Researcher: The surface this nanobody covers on Shewanella oneidensis acylphosphatase takes in the N-terminus, two helix ends, a short stretch of strand and a loop near the C-terminus.

Target: MKRVLIKLTGKVQGVGCRRTTLAKARVLGVTGYVTNCVDGSVEVLAQGSHVAVDNLIAWCQAGVPCTVGLRVDVEEYQGDDIYLDFSIVR

Starting nanobody: EVQLVESGGGVVQPGRSLRLSCAASGFTLSDFGMHWVRQAPGKGLEWIGNIFLDGEINYNPSLKSLVTISRDDSTNTLYLQMNSLRAEDTAIYYCARAGSVENPGGYWGKGTLVTVSS

Predicted complex (target, then binder):
Amino acid sequence: MKRVLIKLTGKVQGVGCRRTTLAKARVLGVTGYVTNCVDGSVEVLAQGSHVAVDNLIAWCQAGVPCTVGLRVDVEEYQGDDIYLDFSIVR
Amino acid sequence: EVQLVESGGGVVQPGRSLRLSCAASGFTLSDFGMHWVRQAPGKGLEWIGNIFLDGEINYNPSLKSLVTISRDDSTNTLYLQMNSLRAEDTAIYYCARAGSVENPGGYWGKGTLVTVSS
């Protein structure tokens, strides 16, 4: 199982980024969450198979639809939480 | 309609083995992540392990040596093999399908009770 925290920066809030990410994560079988941060970024916690999480990362890096000036930063998530779904938080 | 029906629970002696089944209908098992979860009396839910739609299997590290998850696509059935059962393995065992766009909370079976007692 692979767990990552993805930070999306640029024009990423108020443009449909969270809904598009939710749809893609569910198609890939990735669990976790997507949320808007107070600093204007979007945070994605992605948990899943190594293949599914790598595919979600590659999808983000190729350009999340409706975003502008997108930057994608990925780091390993060290938590042991288990997510059974993917949801938008706040 | 999506349904998950667990079976194979019962009373077993310590040290014995037991195989649980989860019969799925209304969807194809291999299209979704599938999980086994248990709840012991008076405790919270404990994740046992899963199988992702691409076939990757993962286990709770504390249970890894005791359990095996498998899937039979021809019968659309998920299995949990449990070995060397102990009294602390007494619980209700659930199978769960990961959430989707159509149902973000996912689907859960009713559970099957396993009691490990001398």
């Amino acid at each position: 199982m692979k767990r990552v925290l993805i930070k999306l920066t640029g024009k990423v809030q108020g443009v449909g980024c969270r809904r598009t990410t939710l749809a893609k994560a569910r198609v890939l079988g990735v669990t976790g969450y997507v949320t808007n941060c107070v600093d204007g970024s979007v945070e994605v916690l992605a948990q899943g198979s190594h293949v599914a999480v790598d595919n979600l990362i590659a999808w983000c890096q190729a350009g999340v639809p409706c975003t502008v000036g997108l930057r994608v930063d990925v780091e390993e998530y060290q938590g042991d939480d288990i997510y059974l779904d993917f949801s938008i938080v706040r | 309609e999506v349904q998950l029906v667990e079976s194979g629970g019962g009373v077993v002696q310590p040290g014995r083995s037991l195989r649980l089944s989860c019969a799925a209908s209304g969807f194809t098992l291999s299209d979704f992540g599938m999980h086994w979860v248990r709840q012991a009396p008076g405790k919270g839910l404990e994740w046992i392990g899963n199988i992702f739609l691409d076939g990757e299997i993962n286990y709770n590290p504390s249970l890894k040596s005791l359990v095996t998850i498998s899937r039979d696509d021809s019968t659309n059935t998920l299995y949990l093999q449990m070995n060397s059962l102990r009294a602390e393995d007494t619980a209700i065992y659930y199978c769960a399908r990961a959430g989707s766009v159509e149902n973000p909370g996912g689907y859960w079976g009713k559970g099957t009770l396993v009691t490990v007692s001398s």

Modeller: Every structure and binding outcome here is computed, not measured. Numbering is sequential along each chain, with no antibody scheme.

Researcher: Binder E56 hydrogen-bonds to target M1 and H50 and rests against S49. Does E56Y leave the target bound more firmly?

Modeller: No, less firmly in the prediction, with no reliable pose. Tyrosine probably cannot reproduce the carboxylate's hydrogen bonds. The start remains our baseline until a variant beats it.

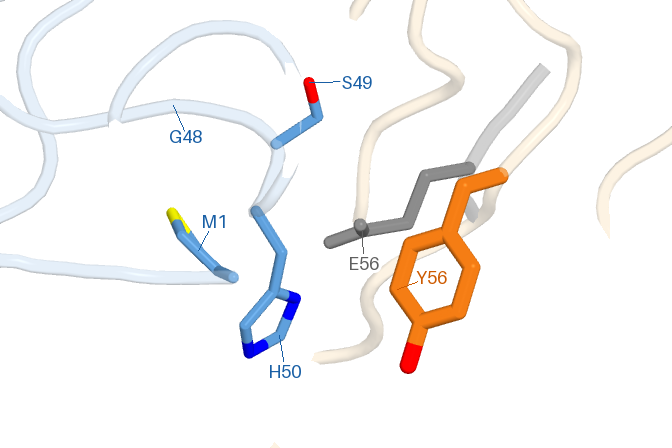
E56Y overlaid on the baseline pose, with the old side chain gray, the new orange, and target M1, G48, S49 and H50 blue. In every panel, a dashed line is a polar contact in that particular model; a bond that most other predictions lack is treated as absent in the text.

Researcher: Binder S100 hydrogen-bonds through its backbone to target R26. Is binding better with S100D?

Modeller: No, it is predicted to be about the same. D100 only grazes R26, and binder V101 loses its packing there, suggesting these contacts matter little.

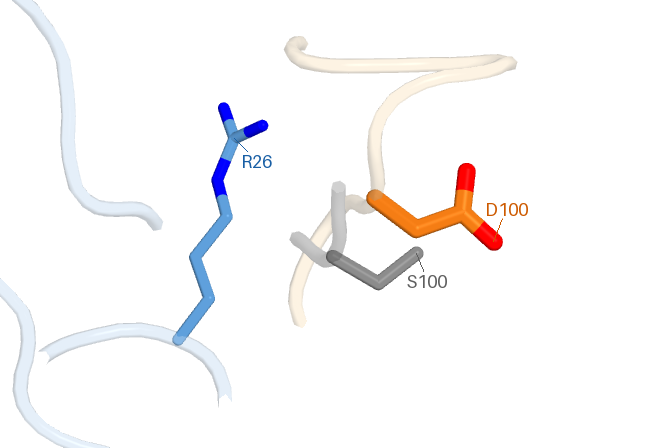
S100D beside target R26.

Researcher: Binder F52 lies against target M1, G48 and S49, while binder N58 touches M1 and hydrogen-bonds to its backbone. Do F52S and N58V together damage the interface?

Modeller: Yes, predicted binding suffers, and the placement is uncertain. Losing either the aromatic packing or the hydrogen bond could be responsible.

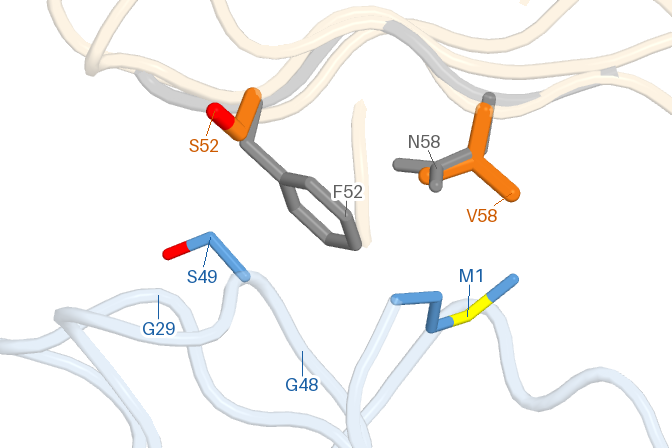
F52S and N58V overlaid near target M1, G48 and S49.

Researcher: Binder G33, in CDR1, makes no steady target contact. Does the G33V variant bind more tightly?

Modeller: Yes, far more tightly as modelled, so it becomes the baseline. Binder V33 and L53 now both meet target G29, whose lack of a side chain probably lets them approach closely. Binder H35 gains a hydrogen bond to target L84's backbone, and binder G99 switches its backbone bond from L84 to D85.

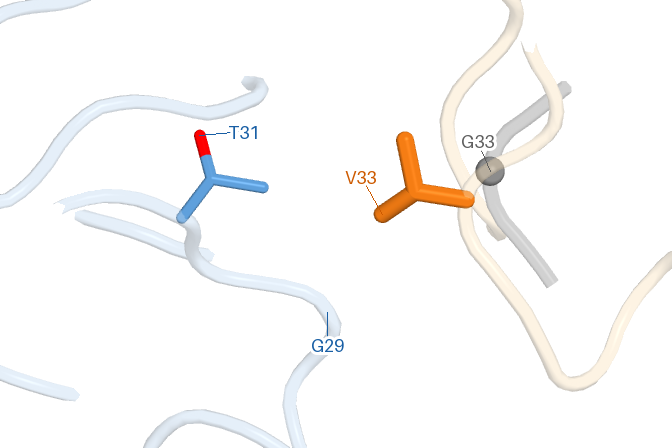
G33V beside target G29 and T31.

Researcher: With binder L53 now against target G29, does L53Y give a firmer hold?

Modeller: No, the predicted hold is far weaker, without a dependable pose. Tyrosine may be too bulky for that close fit.

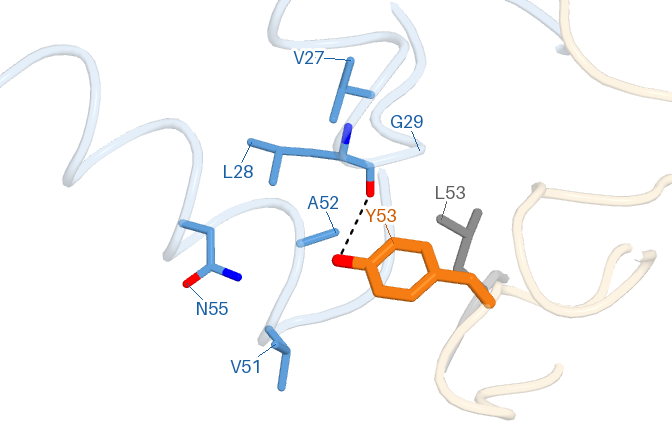
L53Y near target V27, L28, G29 and A52.

Researcher: Does F52H, changing the binder ring that covers target M1, G48 and S49, improve binding?

Modeller: No, computed binding is much worse, and no clear pose emerges. Histidine is smaller and more polar, which suggests this patch needs a hydrophobic ring.

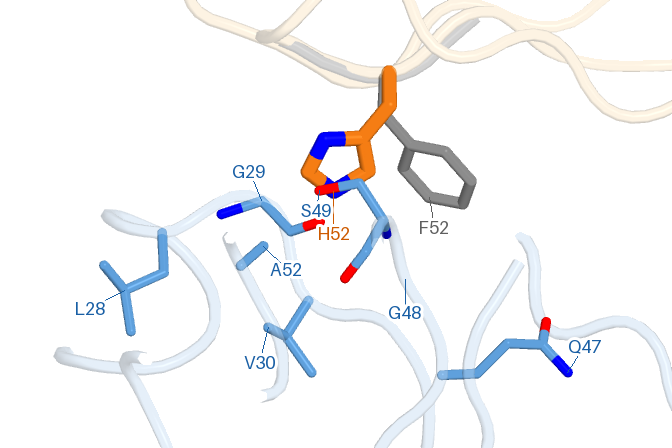
F52H overlaid near target G29, G48 and S49.

Researcher: Binder N103, in CDR3, has no lasting target contact. Does N103T harm the interface?

Modeller: No, it is expected to benefit binding and joins the baseline. T103 also lacks steady contact, but binder V33 and A98 gain packing on target T31 and D85 respectively, while binder S100 loses its bond to target R26. The effect may be indirect, through loop shape.

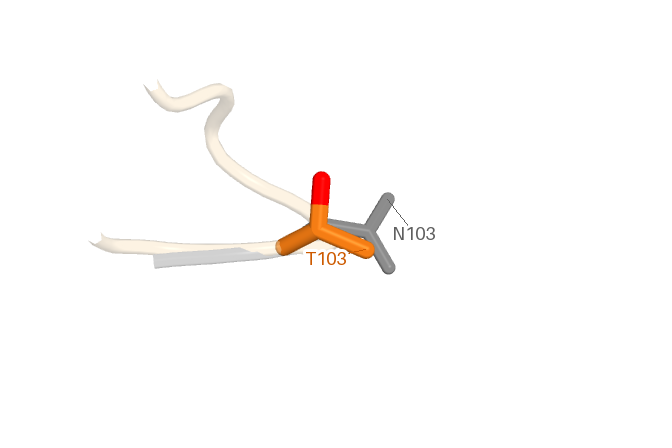
N103T, with no target residue close enough to draw.

Researcher: Binder N58 hydrogen-bonds to target M1, and binder S100 brushes target R26. Does the variant with N58P and S100G bind more tightly?

Modeller: Yes, predicted binding is far tighter, and both carry forward. P58 touches M1 without the hydrogen bond. Binder V101 trades target A23 for V27, and binder V33 leaves target T31. Proline may stiffen the end of CDR2 while glycine lets CDR3 settle, but their contributions cannot be separated.

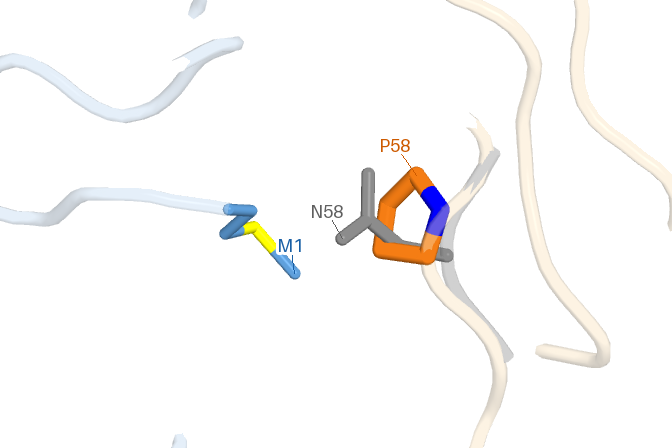
N58P beside target M1.

Researcher: Binder L53 and P58 sit against target G29 and M1 respectively. Is the target held more firmly with L53F and P58N?

Modeller: No, far less firmly as computed, with the pose unresolved. Crowding at G29, loss of proline's rigidity, or both could explain it.

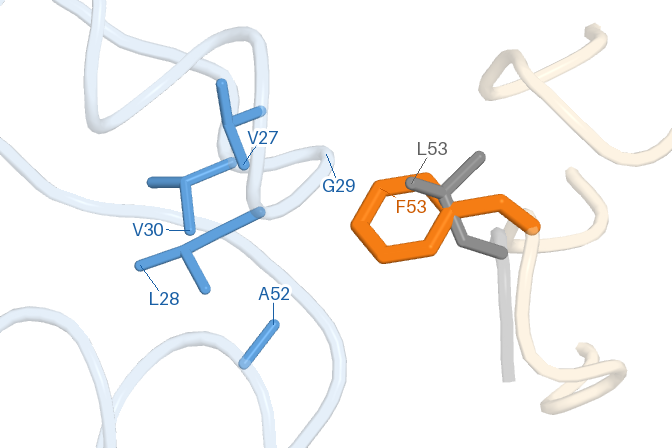
L53F overlaid near target L28, G29 and A52.

Researcher: Binder D54 hydrogen-bonds to target S49, and binder G99's backbone to target D85. Is binding better with D54L and G99Y?

Modeller: No, the prediction is much worse and offers no trustworthy pose. Leucine's side chain cannot hydrogen-bond, and tyrosine may not fit where glycine does. Either could be the cause.

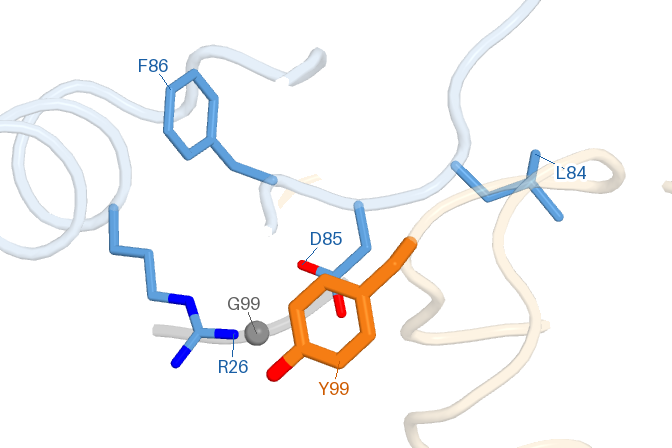
G99Y overlaid near target R26, L84, D85 and F86.

Researcher: Binder V33 and L53 both contact target G29. Do V33G and L53F damage the interface?

Modeller: Yes, modelled binding suffers badly, with no settled placement. Removing the helpful valine probably contributes, and the larger residue at 53 does not appear to compensate.

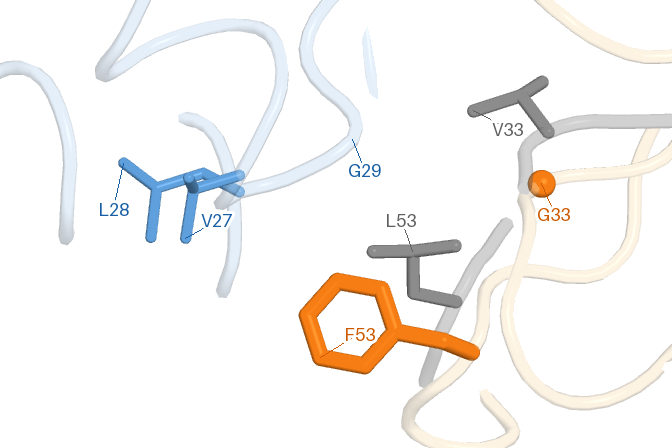
V33G and L53F near target V27, L28 and G29.

Researcher: Binder G100 only skims target R26. Does the G100L variant bind more tightly?

Modeller: No, predicted binding is far weaker. L100 gains a backbone hydrogen bond to R26, but binder V101 loses target V27. Leucine may disfavor the loop shape that brings those valines together.

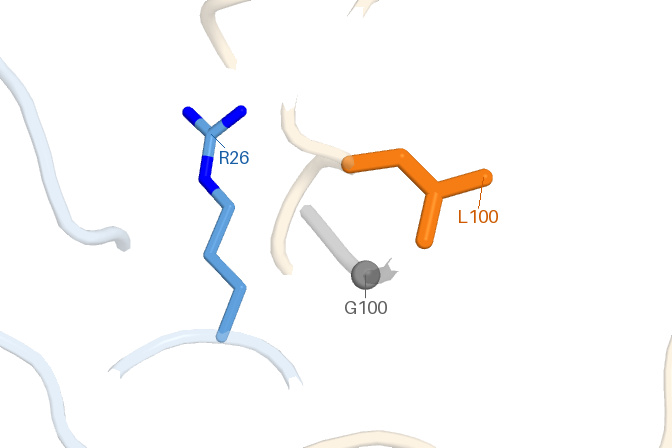
G100L beside target R26.

Researcher: Binder P58 rests on target M1. Does P58R make the hold firmer?

Modeller: No, the expected hold is much weaker, and the pose is uncertain. A long, charged side chain is probably a poor partner for this methionine.

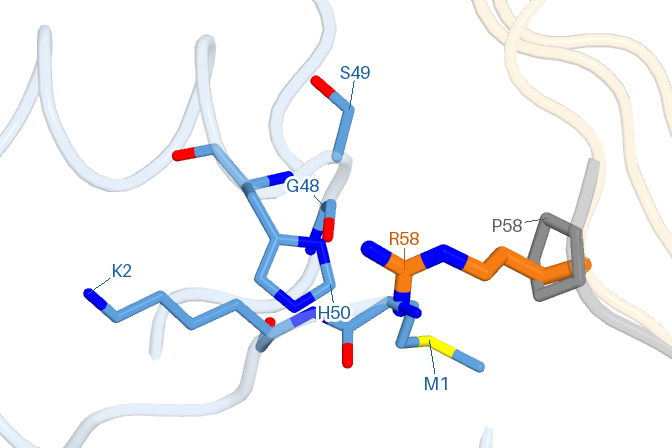
P58R overlaid near target M1, K2 and H50.

Researcher: Does the binder do better with P58Y at that same M1 contact?

Modeller: No, computed binding is far worse. Y58 touches target M1 and I82 and hydrogen-bonds to R3, yet in the binder's framework, V37 loses target L84 and W47 loses M1. The ring's new contacts seem to cost more valuable packing.

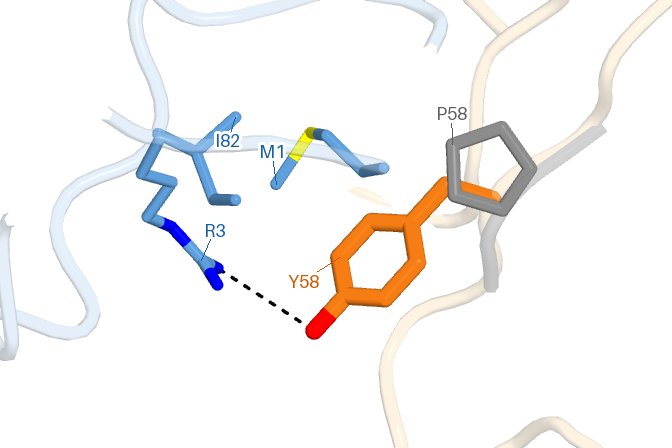
P58Y beside target M1, R3 and I82.

Researcher: Binder F52 covers target M1, G48 and S49, and binder G105's backbone hydrogen-bonds to target D85. Do F52N and G105T hurt the interface?

Modeller: Yes, predicted binding suffers greatly, leaving no convincing pose. That fits the other polar substitutions at 52, though threonine could also distort CDR3.

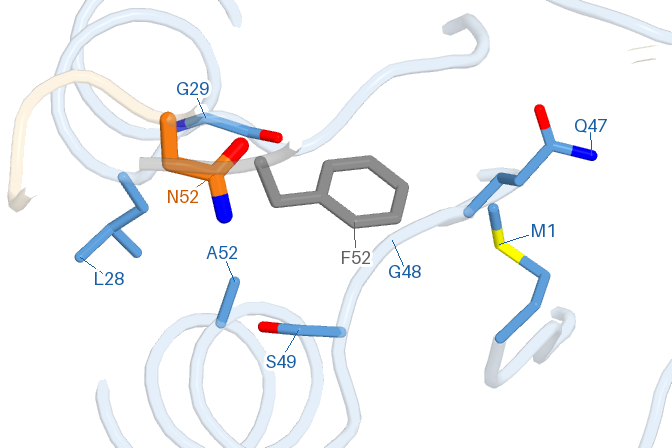
F52N near target M1, G48 and S49.

Researcher: Binder E56 hydrogen-bonds to target M1 and H50, and binder P58 touches M1. Does the variant with E56D and P58N bind more tightly?

Modeller: No, modelled binding is much weaker, with no reliable placement. Aspartate keeps the charge but may fall short of its partners, and losing proline may matter too.

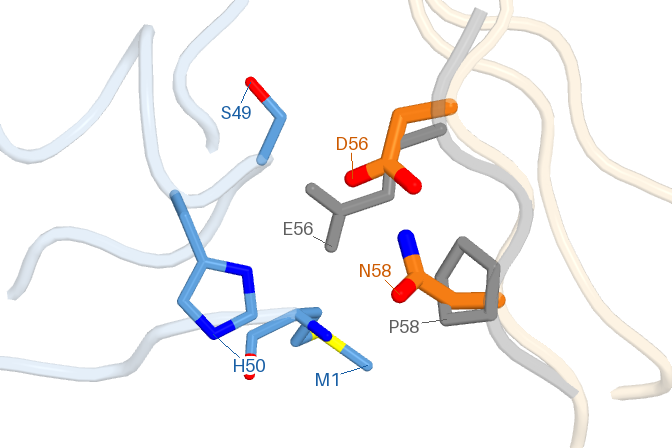
E56D and P58N overlaid near target M1, S49 and H50.

Researcher: Where binder G100 lightly contacts target R26, does G100I give a firmer hold than the baseline?

Modeller: No, the predicted hold is weaker. I100 makes a backbone hydrogen bond to R26, but binder V101 and V37 lose target V27 and L84 respectively. As with leucine, hydrophobic bulk here probably shifts the loop.

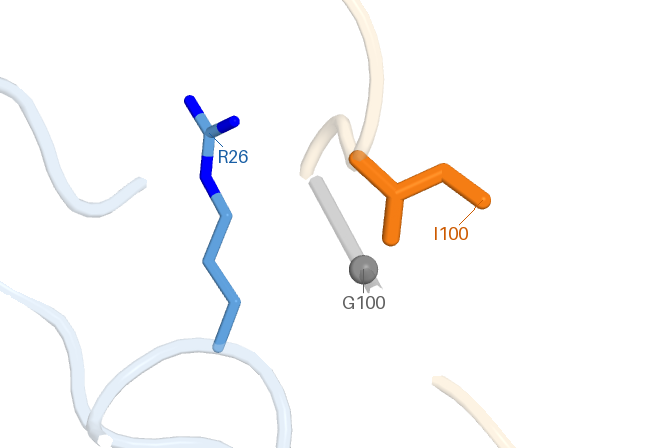
G100I beside target R26.

Researcher: Which design is best overall?

Modeller: The one carrying G33V, N58P, S100G and N103T. It is predicted to bind far better than the start, with a confidently modelled interface.

Its sequence: EVQLVESGGGVVQPGRSLRLSCAASGFTLSDFVMHWVRQAPGKGLEWIGNIFLDGEIPYNPSLKSLVTISRDDSTNTLYLQMNSLRAEDTAIYYCARAGGVETPGGYWGKGTLVTVSS

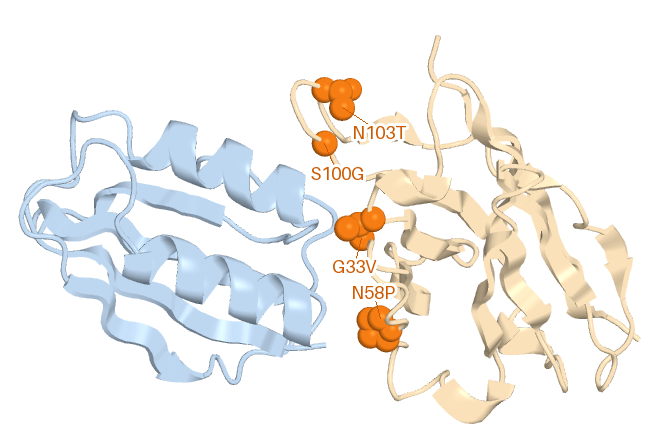
The final complex, with the target pale blue, the binder pale orange and side chains that differ from the start as orange spheres.

Researcher: What does this target want from a binder?

Modeller: The predictions favor closely fitted hydrophobic packing. Binder V33 and L53 cover target G29, binder W47, F52 and P58 surround target M1, and binder V101 meets target V27. Target L84 nestles against binder H35, V37 and W108.

They also favor polar anchors: binder D54 to target S49, binder E56 to target M1 and H50, and the backbones of binder G99 and G105 to target D85. In CDR3, threonine is preferred to asparagine at 103, and glycine to leucine or isoleucine at 100.

They disfavor polar replacements for binder F52, aromatic rings at 53, tyrosine at 56 and large side chains at 58. An added hydrogen bond is no predicted gain here when existing packing is lost with it.